# A nanobody against the phosphohistidine phosphatase SixA

Let's begin with a phenylalanine, the only aromatic residue in the patch of target we are looking at. It sits on a β-strand, in a site that also takes in a short helix and nearby loops. The target is SixA, a phosphohistidine phosphatase from Desulfacinum, and our binder is a nanobody. Every structure here is a computer model, and every binding outcome is predicted from those models rather than measured.

Here is the target: MRVYLMQHARPVPKEENPAQPLSPQGVGDAEAMGSRLAAAGVCPDVLFHSPKERAKETARIVREKLGGSGRMVERDDLAPLADPGSVLADLEAASGECLVVGHLPHLARLATRLLTGGLRDEPPLVKFEQGAVLCLVRDGEVWKVAWMLTPQWAAKA

And here is the starting nanobody: QVQLVESGGGLVQAGGTLKLSCAASGSISSFETMAWYRQAPGKQRELVASINRNGRTYYADSVKGRFTISKDNAENTLYLRMNSLKPEDTAVYYCKAAEILRDKYVHYWGQGTQVTVSS

Backbone model:
Amino acid sequence: MRVYLMQHARPVPKEENPAQPLSPQGVGDAEAMGSRLAAAGVCPDVLFHSPKERAKETARIVREKLGGSGRMVERDDLAPLADPGSVLADLEAASGECLVVGHLPHLARLATRLLTGGLRDEPPLVKFEQGAVLCLVRDGEVWKVAWMLTPQWAAKA
Amino acid sequence: QVQLVESGGGLVQAGGTLKLSCAASGSISSFETMAWYRQAPGKQRELVASINRNGRTYYADSVKGRFTISKDNAENTLYLRMNSLKPEDTAVYYCKAAEILRDKYVHYWGQGTQVTVSS
């Protein structure tokens, strides 16, 4: 069973728009990432995203590139400073695949706690960047990194 | 609209056993997950155990092997059986439920029940 952890794509600065929607570069990055995920056969049953506009837009674009399947579900516990425990418990108990669009530091803490079997979430074991996707695979009672893809690599043929 | 009421807390000596209950005001069969959280004085609230609608469970490492989460859909009740209690288990224990309503993950919380473990 696989889980995909994605940091939202690049937003406009808060000074330009307080809601921080995706910048034009952020939209392009999310489209490129979505296309690469589609080519890799990524097909999550659900896409979780935080209430932040930048996360919602990232999830929407990726979902469209994946063929429009998978349910988008908003979660408050994906906020940048939220405790990762609730999302972690759901992922540990899940029987289906999901894609999670979140923020730092929360996403790095979540990934680290999954990889360490719940023992710790710092120091972070994964360096995210905006638009990057980490694929974790559950192997028995442990999670392992399958791959990580960044927008820089997704944009190149 | 969902109300959750915890009971079964109290004072217990280290090594003892306690069973917490959480009664829901409605059906629990549709919840995506139910969980127990706890908060000790001066600490952040932390997940203790969870159970999803398919009966799959998760336990925090600090309680694994000592605590058991279960639910009874017919009685609309969530349980936490706590064995081999330690002073560090002293906290207010909260019941939580979650469901997906349309496209939103909705959380419900109880008011909490105190558990005190004396050395």

Numbering is sequential along each chain and follows no antibody scheme. At the outset, the binder's CDR3 runs beside the target strand carrying V73, E74 and R75, while CDR2 lies against the helix carrying A89, E92 and A93. Each trial mutates the best design so far, which I call the template.

## CDR3 along the strand

Trial 1 concerns Y105D, and predicted binding worsens. The binder's Y105 pairs its backbone with the target's E74, rests against R75 and hydrogen-bonds to D90. Aspartate keeps the backbone pairing and forms a salt bridge with R75, and the neighbouring K104 gains salt bridges to the target's E74 and D76. But the bond to D90 goes, and a negative charge now sits near D77 and D90, which plausibly outweighs the gains. We keep the tyrosine.

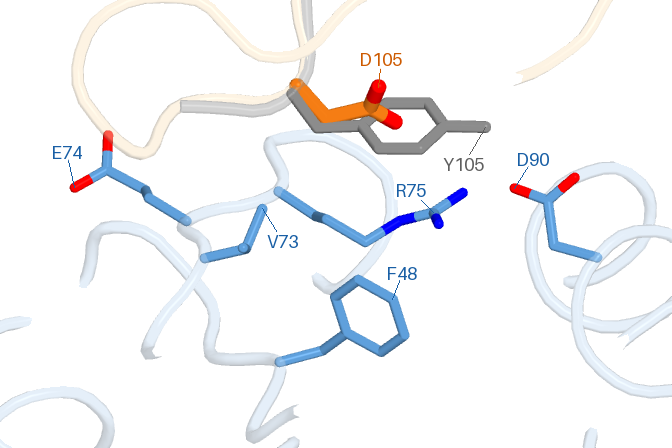
Y105D, with the old side chain in gray, the new one in orange, and target residues F48, V73, E74, R75 and D90 in blue. Dashes in these pictures mark polar contacts in a single prediction; the discussion ignores those that don't recur across predictions.

In trial 2, the predicted affinity with I100S falls far below the template's. The binder's I100 makes a hydrophobic contact with the target's V73, whereas serine only grazes V73 and R71. A small polar side chain probably leaves that surface poorly covered, and isoleucine stays.

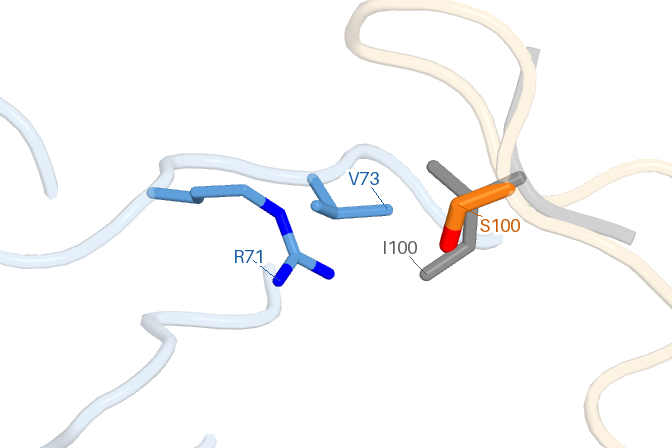
I100S beside the target's R71 and V73.

## The end of the helix and the CDR3 flank

As for trial 3, R56Y with I100V, the binder is predicted to end up binding worse. In CDR2, tyrosine keeps the arginine's contact with the target's A93 and removes a positive charge near R138. In CDR3, valine still reaches V73. These contacts don't explain the loss, and neither mutation is kept.

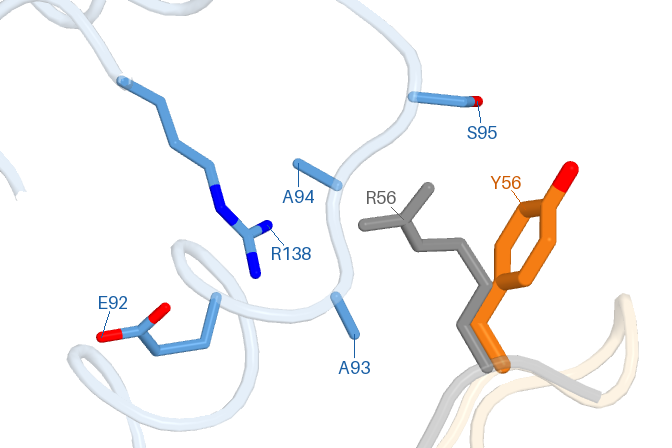
R56Y with the target's E92, A93, A94, S95 and R138.

If R56Y is introduced alone, as in trial 4, the computed verdict is impairment. Tyrosine again rests on A93, and the binder's framework Y37 even gains a hydrogen bond to the backbone of the target's S86. Removing an apparent repulsion is no guarantee of progress. We keep arginine, and since R56Y is costly by itself, we cannot assign the previous loss to valine.

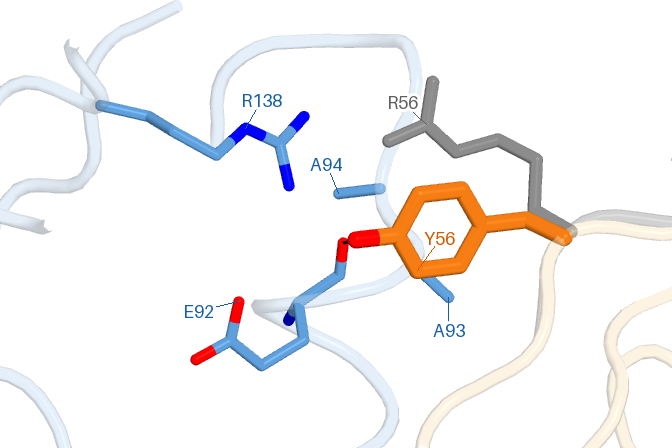
R56Y alone, near the target's E92, A93, A94 and R138.

With H107Q engineered into CDR3 in trial 5, the target is expected to find an essentially unchanged partner. Histidine only brushes the target's D77 and S86, while glutamine hydrogen-bonds to D77. A bond at the rim may gain little over a bond to water. The template stands.

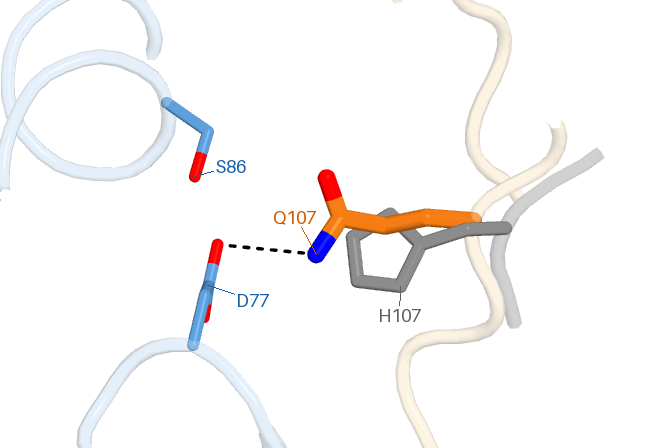
H107Q near the target's D77 and S86.

Trial 6 brings us to K104I, and modelled binding improves. Lysine and isoleucine alike make only glancing contact with the target's V73 and E74, so the contacts offer no explanation. Perhaps a β-branched residue steadies the extended backbone of CDR3 here. K104I joins the template.

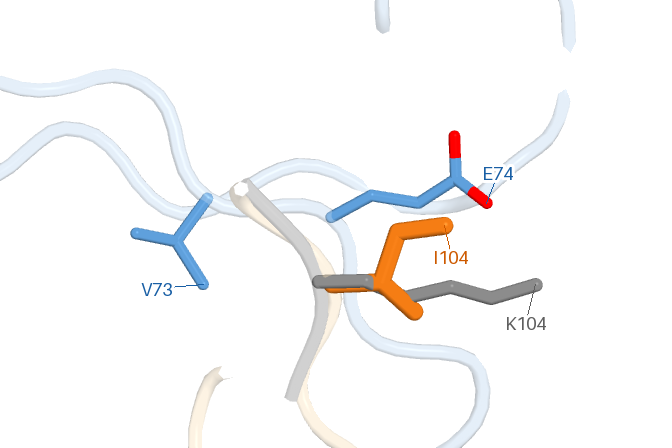
K104I beside the target's V73 and E74.

## CDR2 across the helix

In trial 7, the predicted affinity conferred by N52S with R102G trails the template's. The binder's N52 hydrogen-bonds to the backbone of the target's A93, while the shorter serine merely leans on that residue. R102 has no lasting contact, and glycine there gains a backbone hydrogen bond to the target's R71. Elsewhere the binder's T33 bonds to D90, but D103 loses its salt bridge to R71 and Y58 leaves A89. We cannot separate the two mutations, and both are dropped.

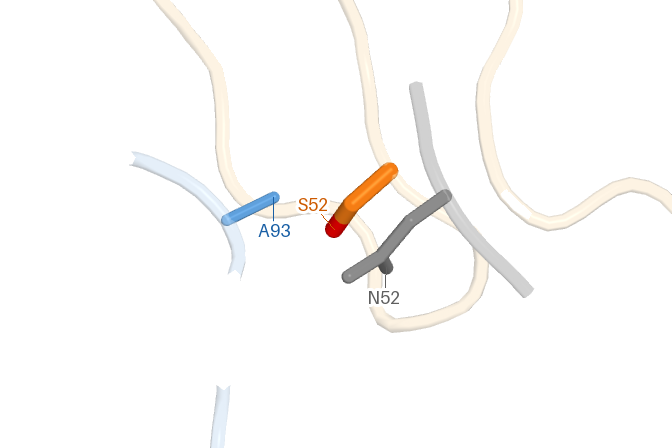
N52S at the target's A93.

As for Y58S, trial 8, the binder ends up binding far worse in the prediction. The ring of Y58 lies across L88, A89 and E92 of the target helix, and serine scarcely reaches even E92. The likely cost is the loss of that broad covering surface. Tyrosine stays.

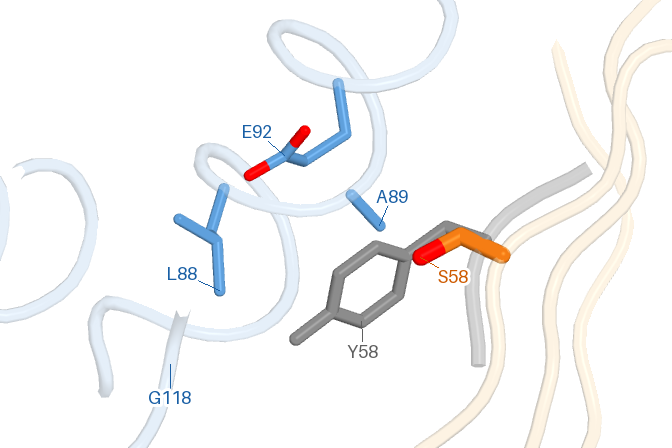
Y58S with the target's L88, A89, E92 and G118.

Introduce S50I, as trial 9 does, and the computed verdict is improvement. Serine hardly meets the target's A89, but isoleucine settles against both A89 and A93. Alanines on a helix leave a low, nonpolar surface, which a larger hydrophobic side chain seems well suited to fill.

The neighbours shift too. The binder's N52 gains a hydrogen bond to S95, R56 gains one to the backbone of E92, and Y105 now reaches the target's phenylalanine, F48. Meanwhile Y58 gives up L88 and A89. We carry S50I forward alongside K104I.

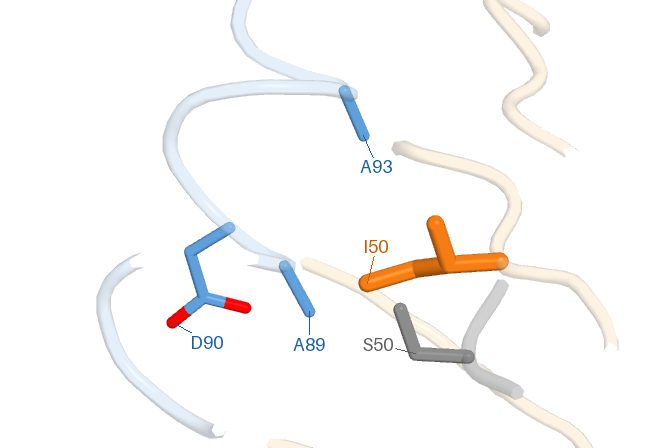
S50I with the target's A89, D90 and A93.

## The surface around F48 and V73

With Y105R in trial 10, the target is predicted to find a far looser partner. In this template, the binder's tyrosine nestles against F48, V73, R75 and D90. Arginine keeps the backbone pairing and forms a salt bridge with D90, but it loses F48 and V73 and brings positive charge close to R75. Hydrogen bonds from the binder's N52, R56 and H107 also go, though N54 gains one. Either charge at position 105 finds a partner and also a like-charged neighbour, and neither supplies a ring. We keep tyrosine.

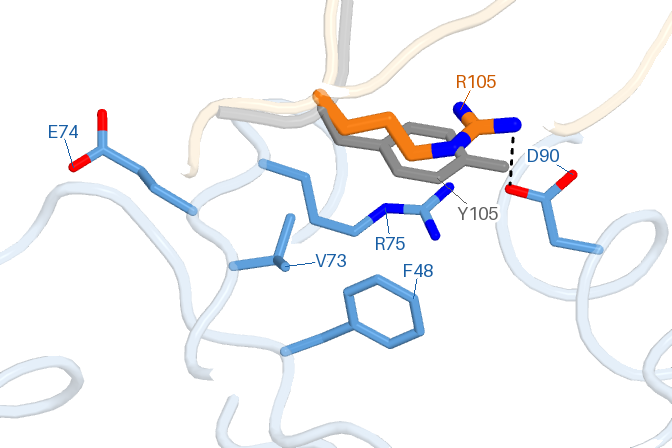
Y105R among the target's F48, V73, E74, R75 and D90.

Trial 11 is I100M, and predicted binding worsens sharply. Methionine retains the contact with the target's V73 and adds F48, while the binder's N52 loses its bond to S95. The extra reach doesn't account for such a drop, though a flexible chain may fit less well than a compact, branched one. Isoleucine stays.

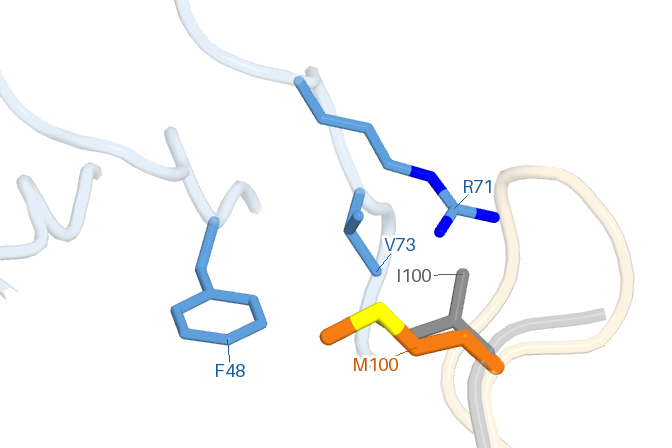
I100M with the target's F48, R71 and V73.

In trial 12, the computed affinity with I100F and I104V is far below the template's. Phenylalanine spreads over the target's F48, R71 and V73, while valine at 104 stays as marginal as isoleucine. The binder's Y105 loses V73, and N52 loses S95. The bulky ring may crowd Y105, but the pair does not isolate that effect. Neither mutation is kept.

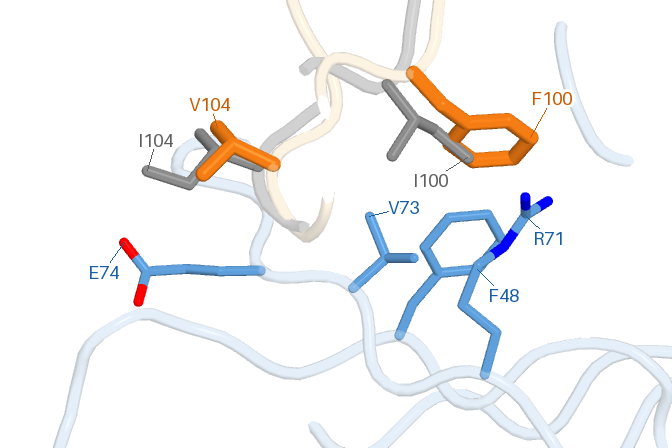
I100F and I104V with the target's F48, R71, V73 and E74.

## Polar contacts and rings on both loops

As for trial 13, N52V with R56K, the binder is expected to bind far worse. Valine still touches the target's A93 but cannot make the asparagine's hydrogen bonds to the A93 backbone and to S95. Lysine loses the arginine's bond to the E92 backbone and its contact with A93, only skimming A94 and S95. Together they strip hydrogen bonds from the end of the helix, a plausible reason for the loss. We discard both.

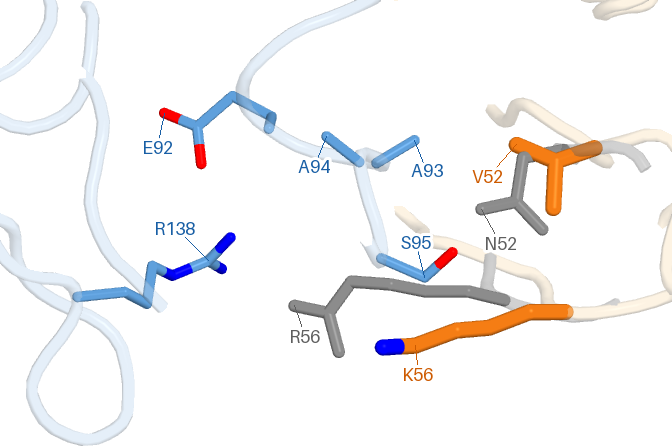
N52V and R56K with the target's E92, A93, A94, S95 and R138.

If D103G is introduced, in trial 14, the predicted verdict is little change. The binder loses its salt bridge to the target's R71, yet glycine preserves the backbone pairing with E74. That suggests the backbone matters more here than the charge. The template keeps its aspartate.

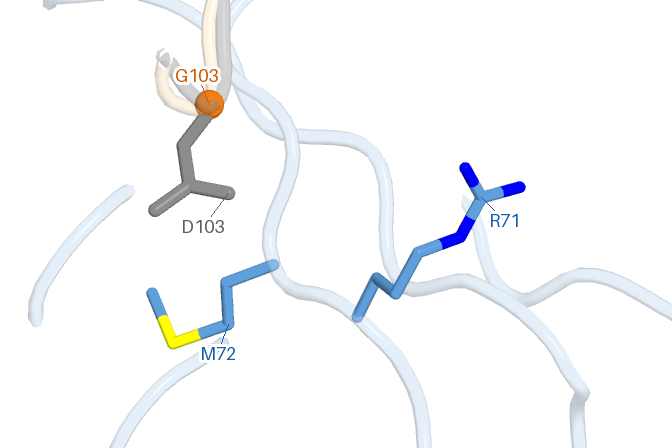
D103G near the target's R71 and M72.

With R56W and Y105W in trial 15, the target is expected to find much the same partner. Tryptophan at 56 rests on the target's A93, losing both the bond to E92 and the like charge near R138. Tryptophan at 105 reproduces the tyrosine's contacts, including the hydrogen bond to D90. The binder's T33 and N54 gain bonds to D90 and S95. Gains and losses could be cancelling, and the template stands.

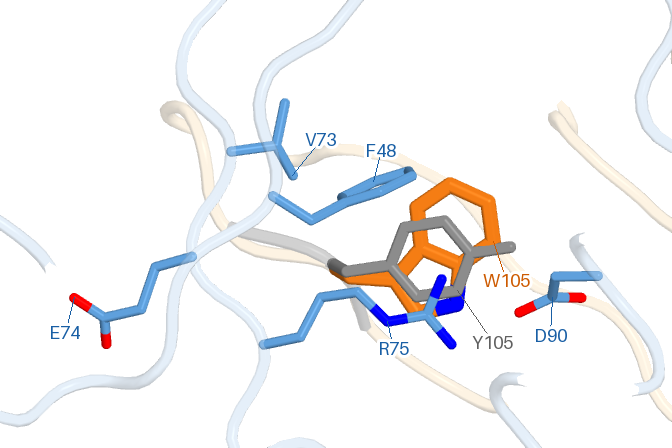
Y105W among the target's F48, V73, E74, R75 and D90.

Trial 16 concerns I100E, and predicted binding worsens greatly. The model gives no reliable placement of the binder, so there are no new contacts to read. Putting a carboxylate where isoleucine covers the target's V73 is presumably costly, even with R71 nearby. We keep isoleucine.

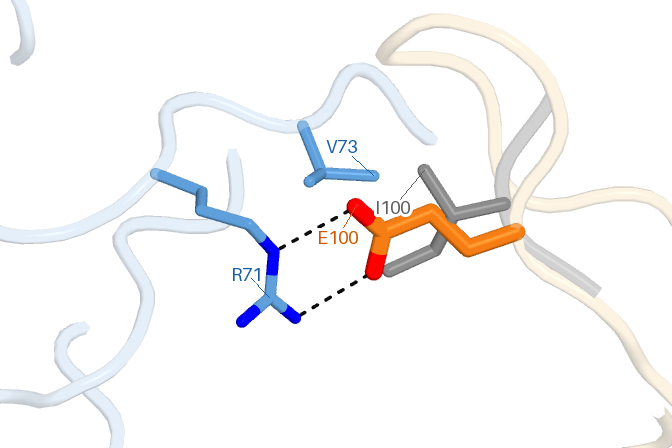
I100E near the target's R71 and V73.

In trial 17, the predicted affinity conferred by N54D with Y58F exceeds the template's. The binder's N54 has only a passing contact with the target's S95, whereas aspartate sits against it and forms a hydrogen bond, as suits a carboxylate facing a hydroxyl. Phenylalanine at 58 rests on E92 just as tyrosine does. The new bond is a tempting explanation, but neither mutation is tested alone. Both enter the template.

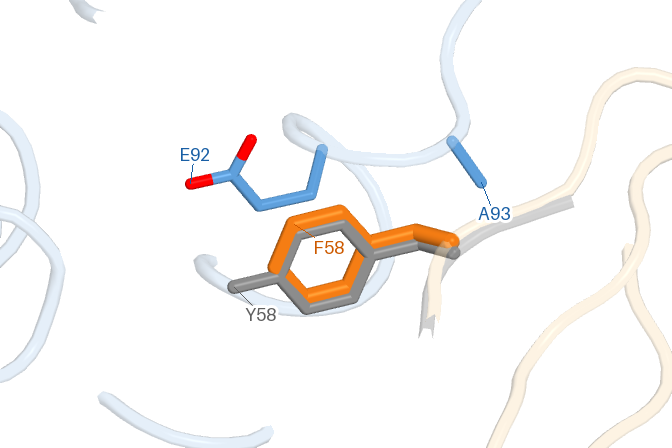
Y58F beside the target's E92 and A93.

As for Y105F, trial 18, the binder is predicted to bind about as well as before. Phenylalanine loses the hydrogen bond to the target's D90 but keeps the backbone pairing with E74 and the contacts with F48, V73, R75 and D90. The ring therefore seems to matter more than the hydroxyl. The template retains tyrosine.

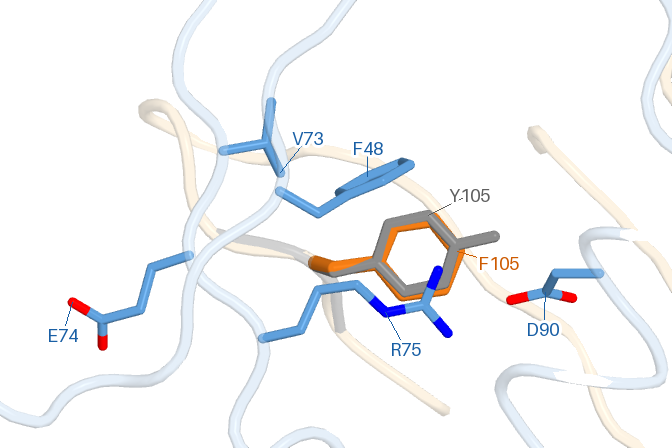
Y105F among the target's F48, V73, E74, R75 and D90.

## The whole interface

The best design comes from trial 17 and carries S50I, N54D, Y58F and K104I. It is predicted to bind far better than the starting nanobody, with a confidently modelled interface.

Here is its sequence: QVQLVESGGGLVQAGGTLKLSCAASGSISSFETMAWYRQAPGKQRELVAIINRDGRTFYADSVKGRFTISKDNAENTLYLRMNSLKPEDTAVYYCKAAEILRDIYVHYWGQGTQVTVSS

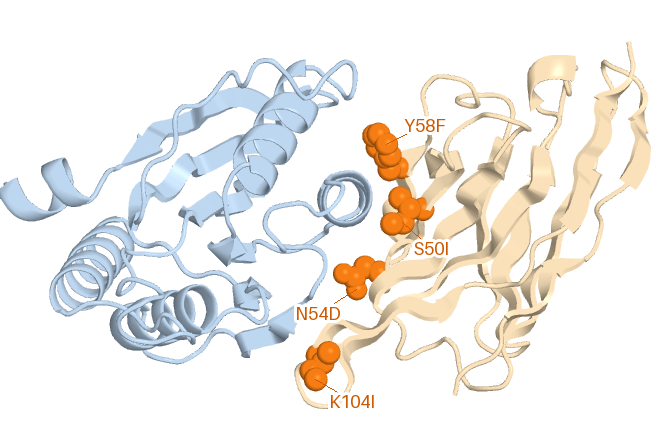
The final complex, with the target in pale blue, the binder in pale orange and the side chains that differ from the start as orange spheres.

So what does this target want? Along its strand, the predictions favor a CDR3 that pairs its backbone with E74, places isoleucine at binder position 100 against V73, and holds an aromatic ring at 105 among F48, V73, R75 and D90. They also prefer isoleucine to lysine at 104, for reasons the contacts leave open.

Over the target's helix, they favor a hydrophobic side chain at binder position 50 to cover A89 and A93, and a ring at 58 against E92. Where the helix ends, the favored design offers hydrogen bonds from N52, D54 and R56 to the target's backbone and S95, although these residues are mostly tested in paired mutations.

The predictions argue against either charge at 105, serine at 58, tyrosine at 56, and small polar, acidic or longer side chains at 100. They also give little reason to chase a salt bridge at 103 or a hydrogen bond at 107, where changing the side chain leaves computed binding about the same.